The starting design is a nanobody (VHH) set against adenosylmethionine decarboxylase from a Candidatus Woesearchaeota archaeon.

Target: MEGSHLVGYIQVGKGVDLSSVGAVRSMGKSVCGEAGFRVVSEHHYKFSKPDGITFCFILAESHMVVHTWPEERKLFFDVFSCHRRINSKKMLLILSRNFGGSVKKAAGMRY

Starting nanobody: QVQLQESGGGLVQPGGSLRLSCAASGDTSSIAMLGWYRQSPGKQRELVATIFDDGETFHVYSVKGRFTISRENAKNAWYLQMNSLKPEDTGVYYCHAVTNDYRNSWGQGTQVTVSS

A model of the two together, with the target as the first chain:
Amino acid sequence: MEGSHLVGYIQVGKGVDLSSVGAVRSMGKSVCGEAGFRVVSEHHYKFSKPDGITFCFILAESHMVVHTWPEERKLFFDVFSCHRRINSKKMLLILSRNFGGSVKKAAGMRY
Amino acid sequence: QVQLQESGGGLVQPGGSLRLSCAASGDTSSIAMLGWYRQSPGKQRELVATIFDDGETFHVYSVKGRFTISRENAKNAWYLQMNSLKPEDTGVYYCHAVTNDYRNSWGQGTQVTVSS
């Protein structure tokens, strides 16, 4: 039984739509696919004032949650994974690529 | 900074093959992963395949078994071999790199058209 938890945020480029539920969903689904995570359910909430989205992907053996802050061009991520098949560096590269930004802070924990 | 240039696009019949190339220049030793994306008419750009620096690859389900991403270490070049092409594979194909410090670079794209 091994698990890992990876948290942090990405500074996102101006061309990425952090205010669209559909766009955030699409990018998050792409992260999960590339990382080999199977999504079993999804839930989200879109805020107004301040604008932002919390999107939760329930995975077969874990989760991924993202929080967007469009005004600051930031995306916060929280990834928990049982039975890690990809190291933390590779996961950060996948997140950076799919959300179109640079990881500015990240921290991991292994159980 | 990394610069990327795609080539190898064109018009091909259904069932045919094309090989796309991505040539990298600049700070190429910093590239940690490279991907191919495509943008079909009227749709958003979508990931097609990824190759990581350790040689591991990922292909999306719709192209798995038909497309193969690869790299040529000696030439700072990456390829997408596309076999059994279908009309729905039509689109502009982009090469995309992420560096070890999480910087993103895009090529300008090459057109692939699959039509009889």

Every structure and binding outcome here is a prediction, with no experimental measurement behind it. Numbering runs sequentially along each chain, not by an antibody scheme.

The nanobody lies across a target helix. Its Ala32, Met33 and Val98 cover target Leu93, while its Tyr37 and Thr50 hydrogen-bond to target Arg97. CDR2 meets target Lys90, Ile94 and Glu34, and CDR3 reaches the strand at target Gly101 to Val103. Each candidate carries nanobody substitutions made in the parent sequence, the best design so far, and is compared with it.

## Candidate 1

What does p.Tyr102Met do? Predicted affinity falls sharply. In CDR3, Tyr102 lies against target Lys89, Leu92, Leu93, Ser96, Ser102 and Val103, and hydrogen-bonds to Lys89. With methionine, the nanobody cannot be placed reliably. A flexible chain probably cannot replace a broad ring between helix and strand.

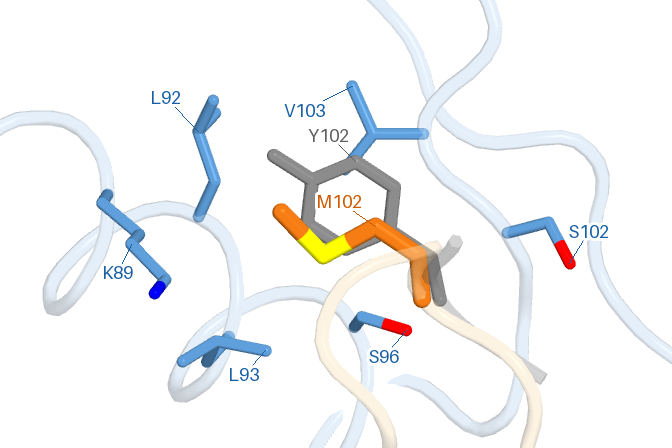
p.Tyr102Met is shown with the old side chain gray, the new one orange, and target residues including Lys89 and Leu93 blue. The close-ups each come from a single predicted structure, whose polar contacts are dashed; the description keeps to bonds found in a majority of the models.

## Candidate 2

How does p.Met33Glu + p.Tyr102Met fare? It is expected to be a much weaker binder, again without a dependable pose. Met33 in CDR1 normally touches target Leu93 and Arg97. Glutamate could in principle pair with that arginine, but it does not rescue the loss of tyrosine.

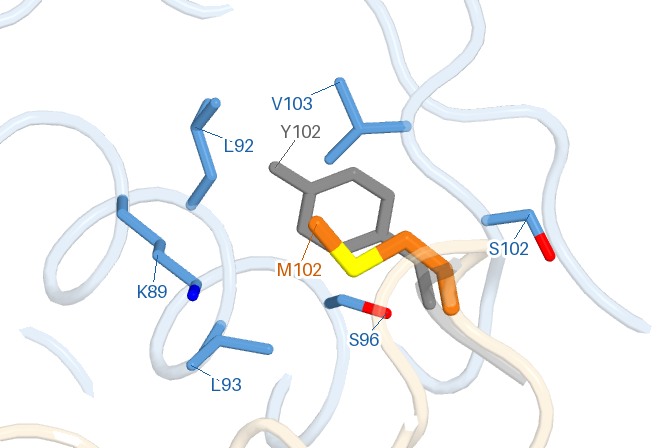
p.Tyr102Met appears beside target Leu92, Leu93 and Val103.

## Candidate 3

What follows from p.Phe52Met + p.Tyr102Thr? Predicted affinity falls steeply, and no clear binding arrangement emerges. Along with Tyr102, the nanobody gives up the CDR2 ring that rests on target Lys90 and Ile94. The two effects cannot be separated here.

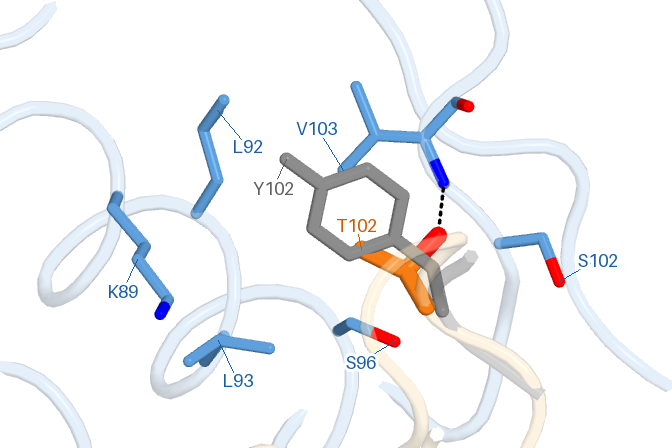
p.Tyr102Thr is drawn with target Lys89, Leu93 and Ser96.

## Candidate 4

Does lengthening a CDR3 amide with p.Asn104Gln matter? Predicted affinity rises greatly. Asn104 hydrogen-bonds to target Ser96 and the Gly101 backbone, whereas glutamine bonds to the Ser96 backbone. Its reach may suit the helix end better. Elsewhere, nanobody Glu56 settles against target Lys90 and Tyr102 loses its backbone hydrogen bonds, so the contacts do not fully explain the gain. This becomes the parent sequence.

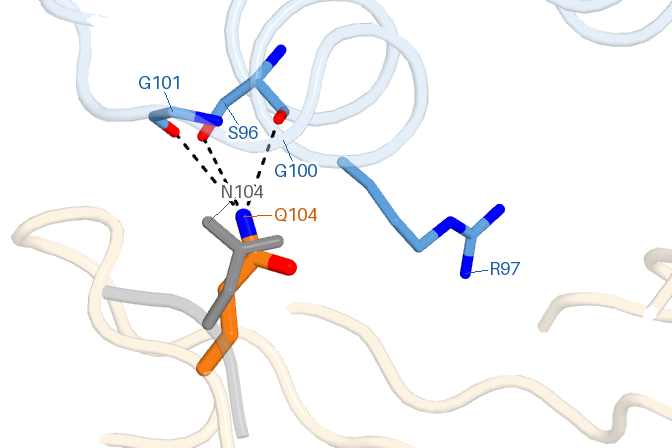
p.Asn104Gln is shown near target Ser96, Arg97 and Gly101.

## Candidate 5

What about p.Phe58Leu in CDR2? Predicted affinity is essentially unchanged. Phenylalanine rests on target Gly33 and Glu34, while leucine only grazes Glu34, suggesting that this packing contributes little. The parent sequence keeps Phe58.

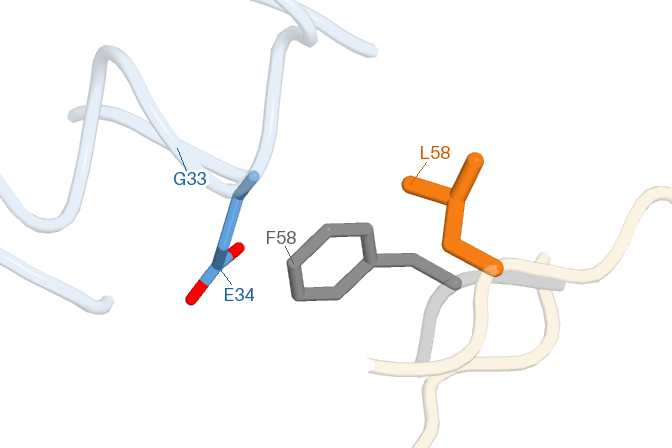
p.Phe58Leu appears with target Gly33 and Glu34.

## Candidate 6

How is the larger ring of p.Tyr102Trp received? This candidate is expected to be a weaker binder. Both rings touch target Leu92, Leu93, Ser96, Ser102 and Val103, so the contacts leave the decline unexplained. Tryptophan may fit the same space less comfortably.

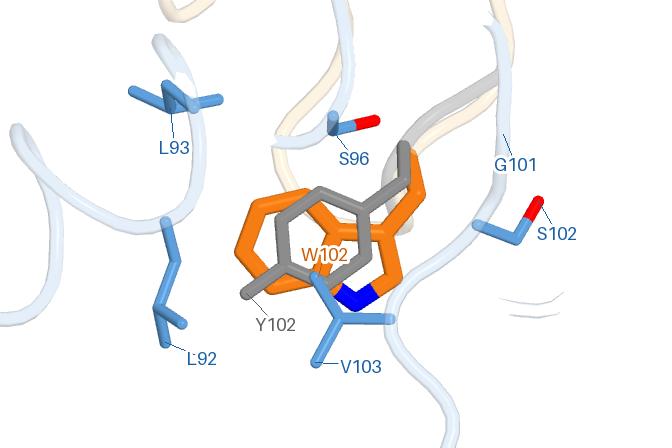
p.Tyr102Trp is drawn among target Leu92, Ser96 and Val103.

## Candidate 7

What happens when p.Phe52Glu introduces a charge? Predicted affinity falls a long way, and the pose becomes uncertain. Although target Lys90 is positive, Phe52 probably uses its hydrocarbon stem, together with target Ile94, as a nonpolar surface that would suit a carboxylate poorly.

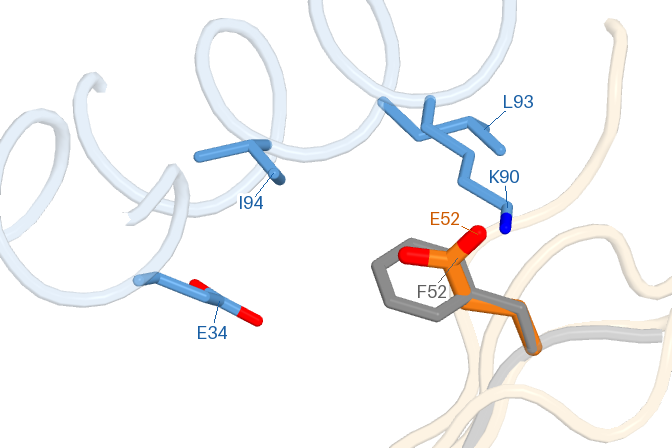
p.Phe52Glu is laid onto the earlier design's pose beside target Lys90, Leu93 and Ile94.

## Candidate 8

Where does the conservative pair p.Met33Leu + p.Tyr102Phe lead? Predicted affinity falls. Leu33 still touches target Leu93 and Arg97, and Phe102 keeps tyrosine's packing partners while adding a backbone hydrogen bond to target Ser102. Nanobody Glu56 no longer lies against target Lys90. These small shifts do not reveal which substitution is responsible.

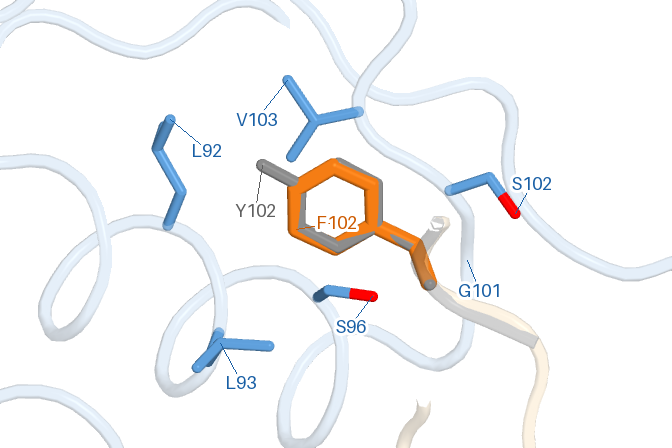
p.Tyr102Phe is shown with target Leu93, Ser96 and Ser102.

## Candidate 9

What does the aliphatic swap p.Tyr102Leu give? The expected result is a far weaker binder, with no reliable placement on the target. As with methionine, hydrophobicity alone seems insufficient to replace the ring between target Leu92 and Val103.

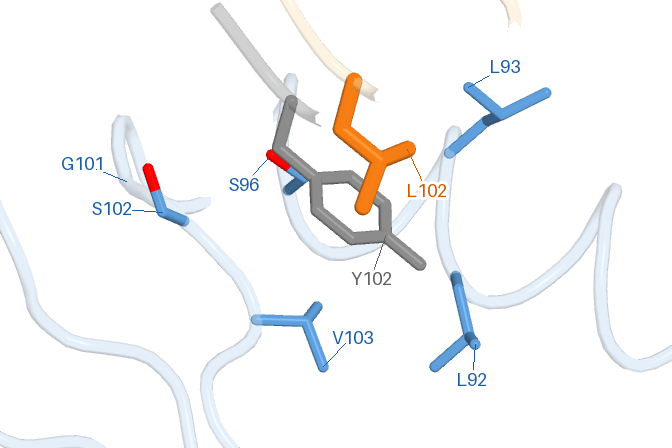
p.Tyr102Leu appears near target Leu92, Leu93 and Val103.

## Candidate 10

How does p.Phe58Asn + p.Gln104His compare? It is expected to be a stronger binder. His104 keeps the hydrogen bond to the target Ser96 backbone, adds bonds to the Ser96 side chain and Gly101 backbone, and lies against Arg97 and Gly100. Asn58 gives up phenylalanine's packing and only brushes target Glu34.

Elsewhere, nanobody Phe52 reaches target Leu93 and Tyr102 regains its backbone bond to target Ser102, while Thr50 loses its bond to target Glu34 and Val98 leaves target Arg97. Histidine's polar ring, able both to pack and to hydrogen-bond, is a plausible contributor, but neither substitution is tested alone. Both pass into the parent sequence.

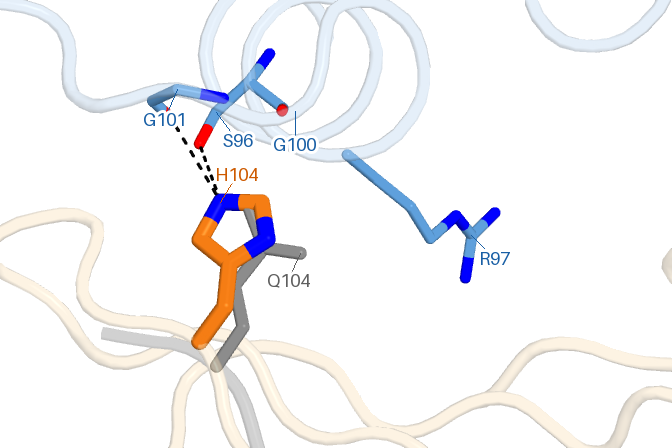
p.Gln104His is drawn with target Ser96, Arg97, Gly100 and Gly101.

## Candidate 11

What comes of p.Phe52Thr + p.Arg103Gln? Predicted affinity falls heavily. Phe52 covers target Lys90, Leu93 and Ile94, but threonine scarcely reaches Lys90. Nanobody Thr50, Asp54 and His104 also lose polar links to the target. Arg103 in CDR3 has no steady partner and glutamine only skims target Ser102, so the missing ring is the likelier, though unproven, cause.

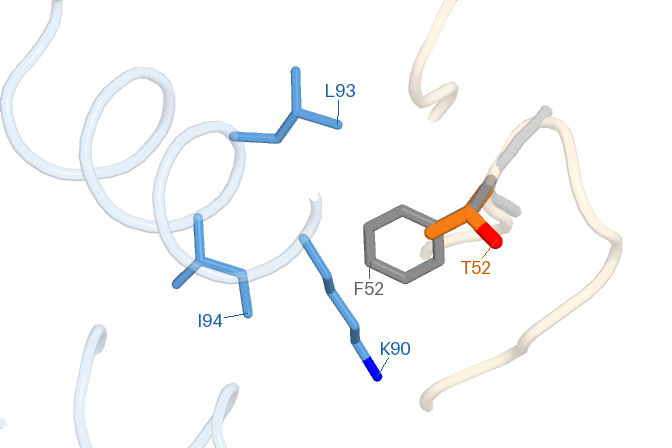
p.Phe52Thr is shown beside target Lys90, Leu93 and Ile94.

## Candidate 12

And p.Thr50Leu + p.Tyr102His? This is expected to be a much weaker binder. Leu50 in CDR2 touches target Glu34 and Arg97 but cannot make threonine's hydrogen bond to the arginine. His102 lets go of target Leu92 and Leu93. New hydrogen bonds, from His102 to the target Val103 backbone and from Asn58 to the target Glu34 backbone, apparently do not compensate.

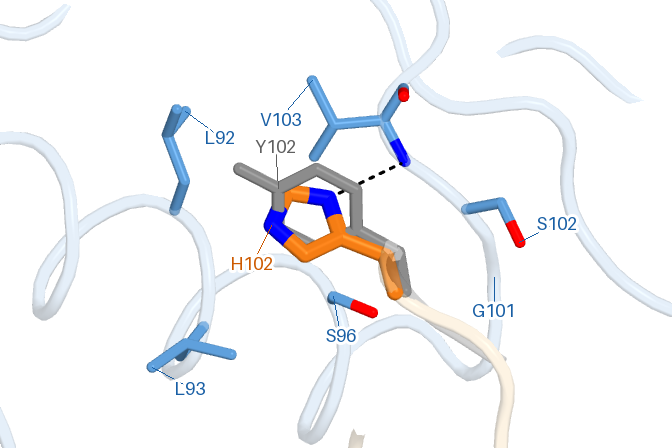
p.Tyr102His appears with target Leu92, Leu93 and Val103.

## Candidate 13

Does p.Asp101Glu in CDR3 make a difference? Predicted affinity stays about level. Aspartate hardly meets target Ser102 and glutamate finds no lasting contact, consistent with a position at the interface's edge. Asp101 stays in the parent sequence.

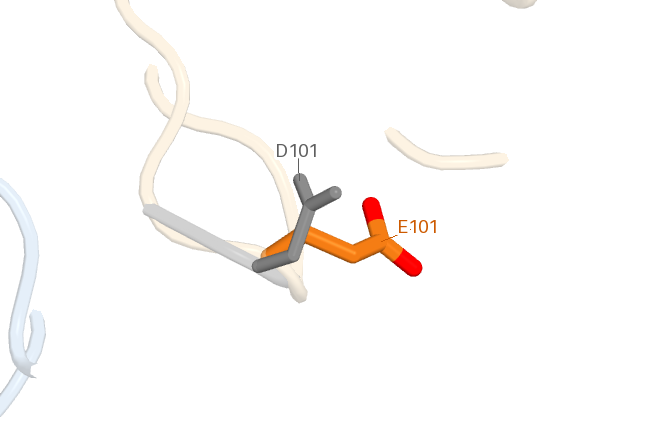
p.Asp101Glu is shown with no target residue close enough to draw.

## Candidate 14

What is the effect of p.Phe52Leu? A large fall in predicted affinity follows. Leucine holds on to target Lys90 but misses Leu93 and Ile94. The nanobody also loses Leu47's contact with target Glu34, Thr50's hydrogen bond to Arg97 and Asp54's salt bridge to Lys90. Such widespread effects from one substitution suggest that the phenyl ring helps seat its neighbors.

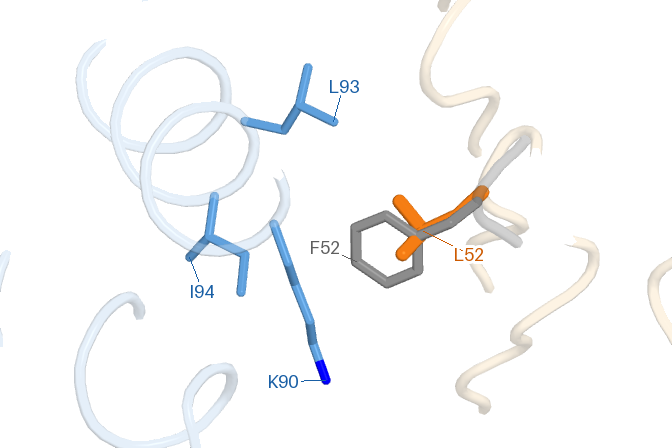
p.Phe52Leu is drawn near target Lys90, Leu93 and Ile94.

## Candidate 15

How does the design respond to p.Asp54Pro + p.Glu56Gln? Its predicted affinity falls sharply. Both CDR2 acids form salt bridges with target Lys90, and neither replacement keeps a steady contact. Nanobody Asp53 also loses its bridge to target Lys89, although Asn100 and Tyr102 gain hydrogen bonds to that lysine. Lost charge pairing is a likely reason, and proline may also distort the loop.

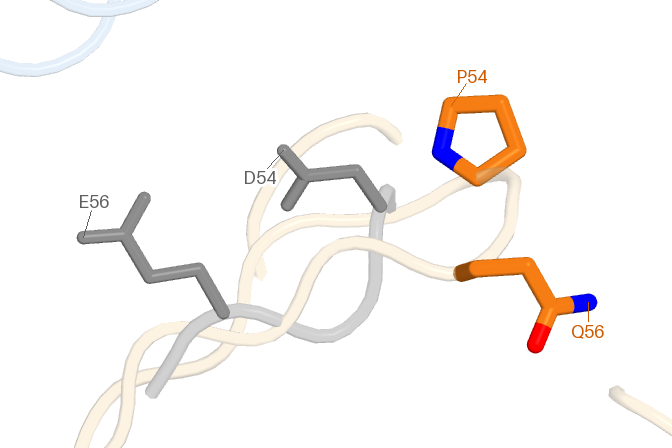
p.Asp54Pro + p.Glu56Gln is shown with the old binder laid onto the new pose and no target residue near enough to draw.

## Candidate 16

What does p.Met33Phe + p.Val98Asp produce? It is expected to be a far weaker binder, and its position on the target is unresolved. Met33 and CDR3's Val98 both cover target Leu93 in the parent sequence. Phenylalanine may crowd this patch, aspartate may bury a charge there, or both.

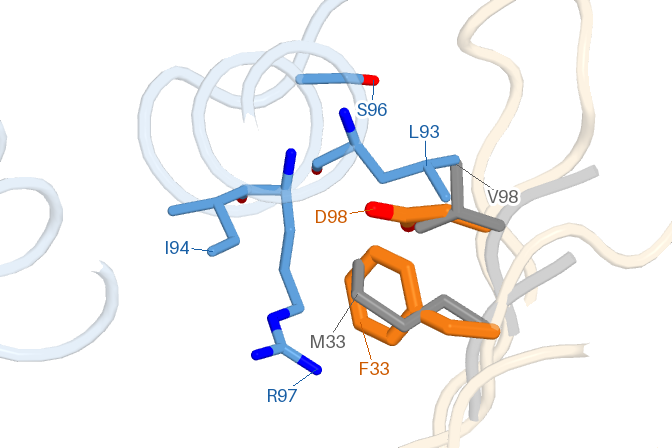
p.Met33Phe + p.Val98Asp is laid onto the earlier design's pose near target Leu93 and Arg97.

## Candidate 17

How does p.His96Tyr + p.Tyr102Gly turn out? Predicted affinity falls steeply, with no trustworthy pose. Glycine removes the whole ring spanning target helix and strand, which could be explanation enough. The effect of enlarging CDR3's His96, which lies against target Arg97, remains unknown.

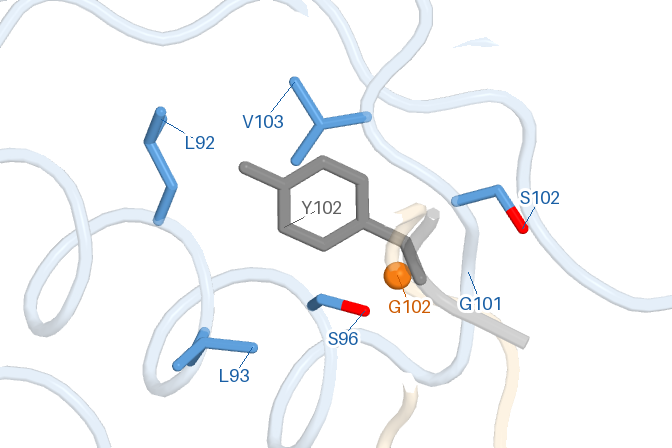
p.Tyr102Gly is laid onto the earlier design's pose among target Leu92, Ser96 and Val103.

## Candidate 18

What changes with p.His104Pro? The nanobody is expected to be a much weaker binder. Proline touches target Gly100 and Gly101 but has no donor to replace histidine's hydrogen bonds. Nanobody Phe52 also slips off target Ile94 and Tyr102's contacts rearrange, perhaps because proline constrains CDR3.

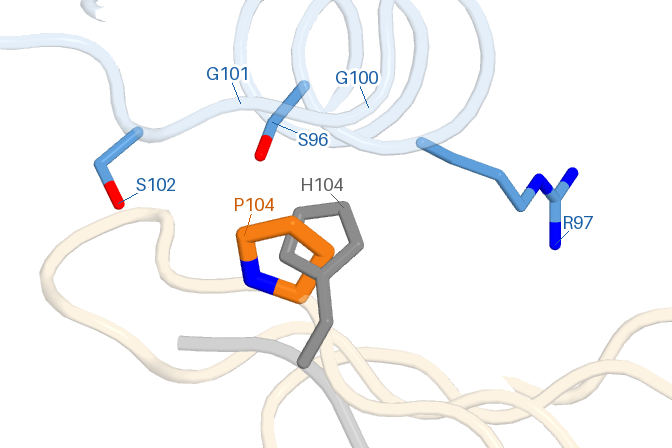
p.His104Pro appears beside target Ser96, Gly100 and Gly101.

## What this target wants

The best design is candidate 10, which differs from the start by p.Phe58Asn + p.Asn104His and is expected to be a far stronger binder than the starting nanobody.

Final sequence: QVQLQESGGGLVQPGGSLRLSCAASGDTSSIAMLGWYRQSPGKQRELVATIFDDGETNHVYSVKGRFTISRENAKNAWYLQMNSLKPEDTGVYYCHAVTNDYRHSWGQGTQVTVSS

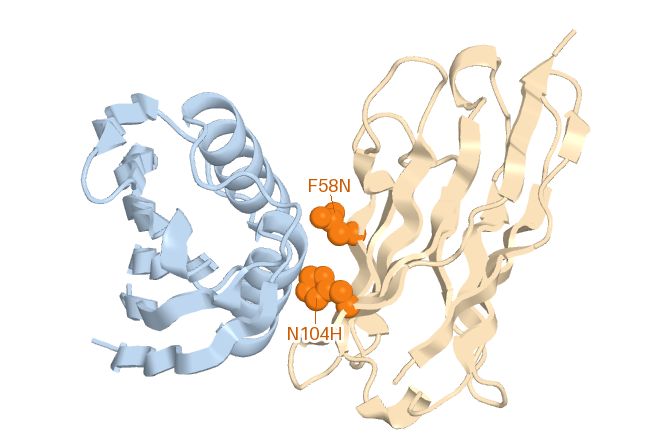
The whole final complex shows the target in pale blue, the binder in pale orange, and side chains that differ from the start as orange spheres.

The predictions favor two aromatic anchors on the nanobody: Phe52 over target Lys90, Leu93 and Ile94, and Tyr102 between the target's helix and strand. At binder position 104, they favor a hydrogen-bond donor that reaches the target Ser96 backbone, either glutamine or, in the best design, histidine.

On less direct evidence from paired substitutions, they also favor the acids Asp54 and Glu56 facing target Lys90, the Thr50 hydroxyl beside target Arg97, and moderately sized nonpolar side chains at 33 and 98 over target Leu93. Binder positions 58 and 101 appear tolerant of the few changes tried.

For predicted affinity, the changes to avoid are removing either anchor ring, even for another hydrophobic side chain, enlarging Tyr102 to tryptophan, and placing proline at 104.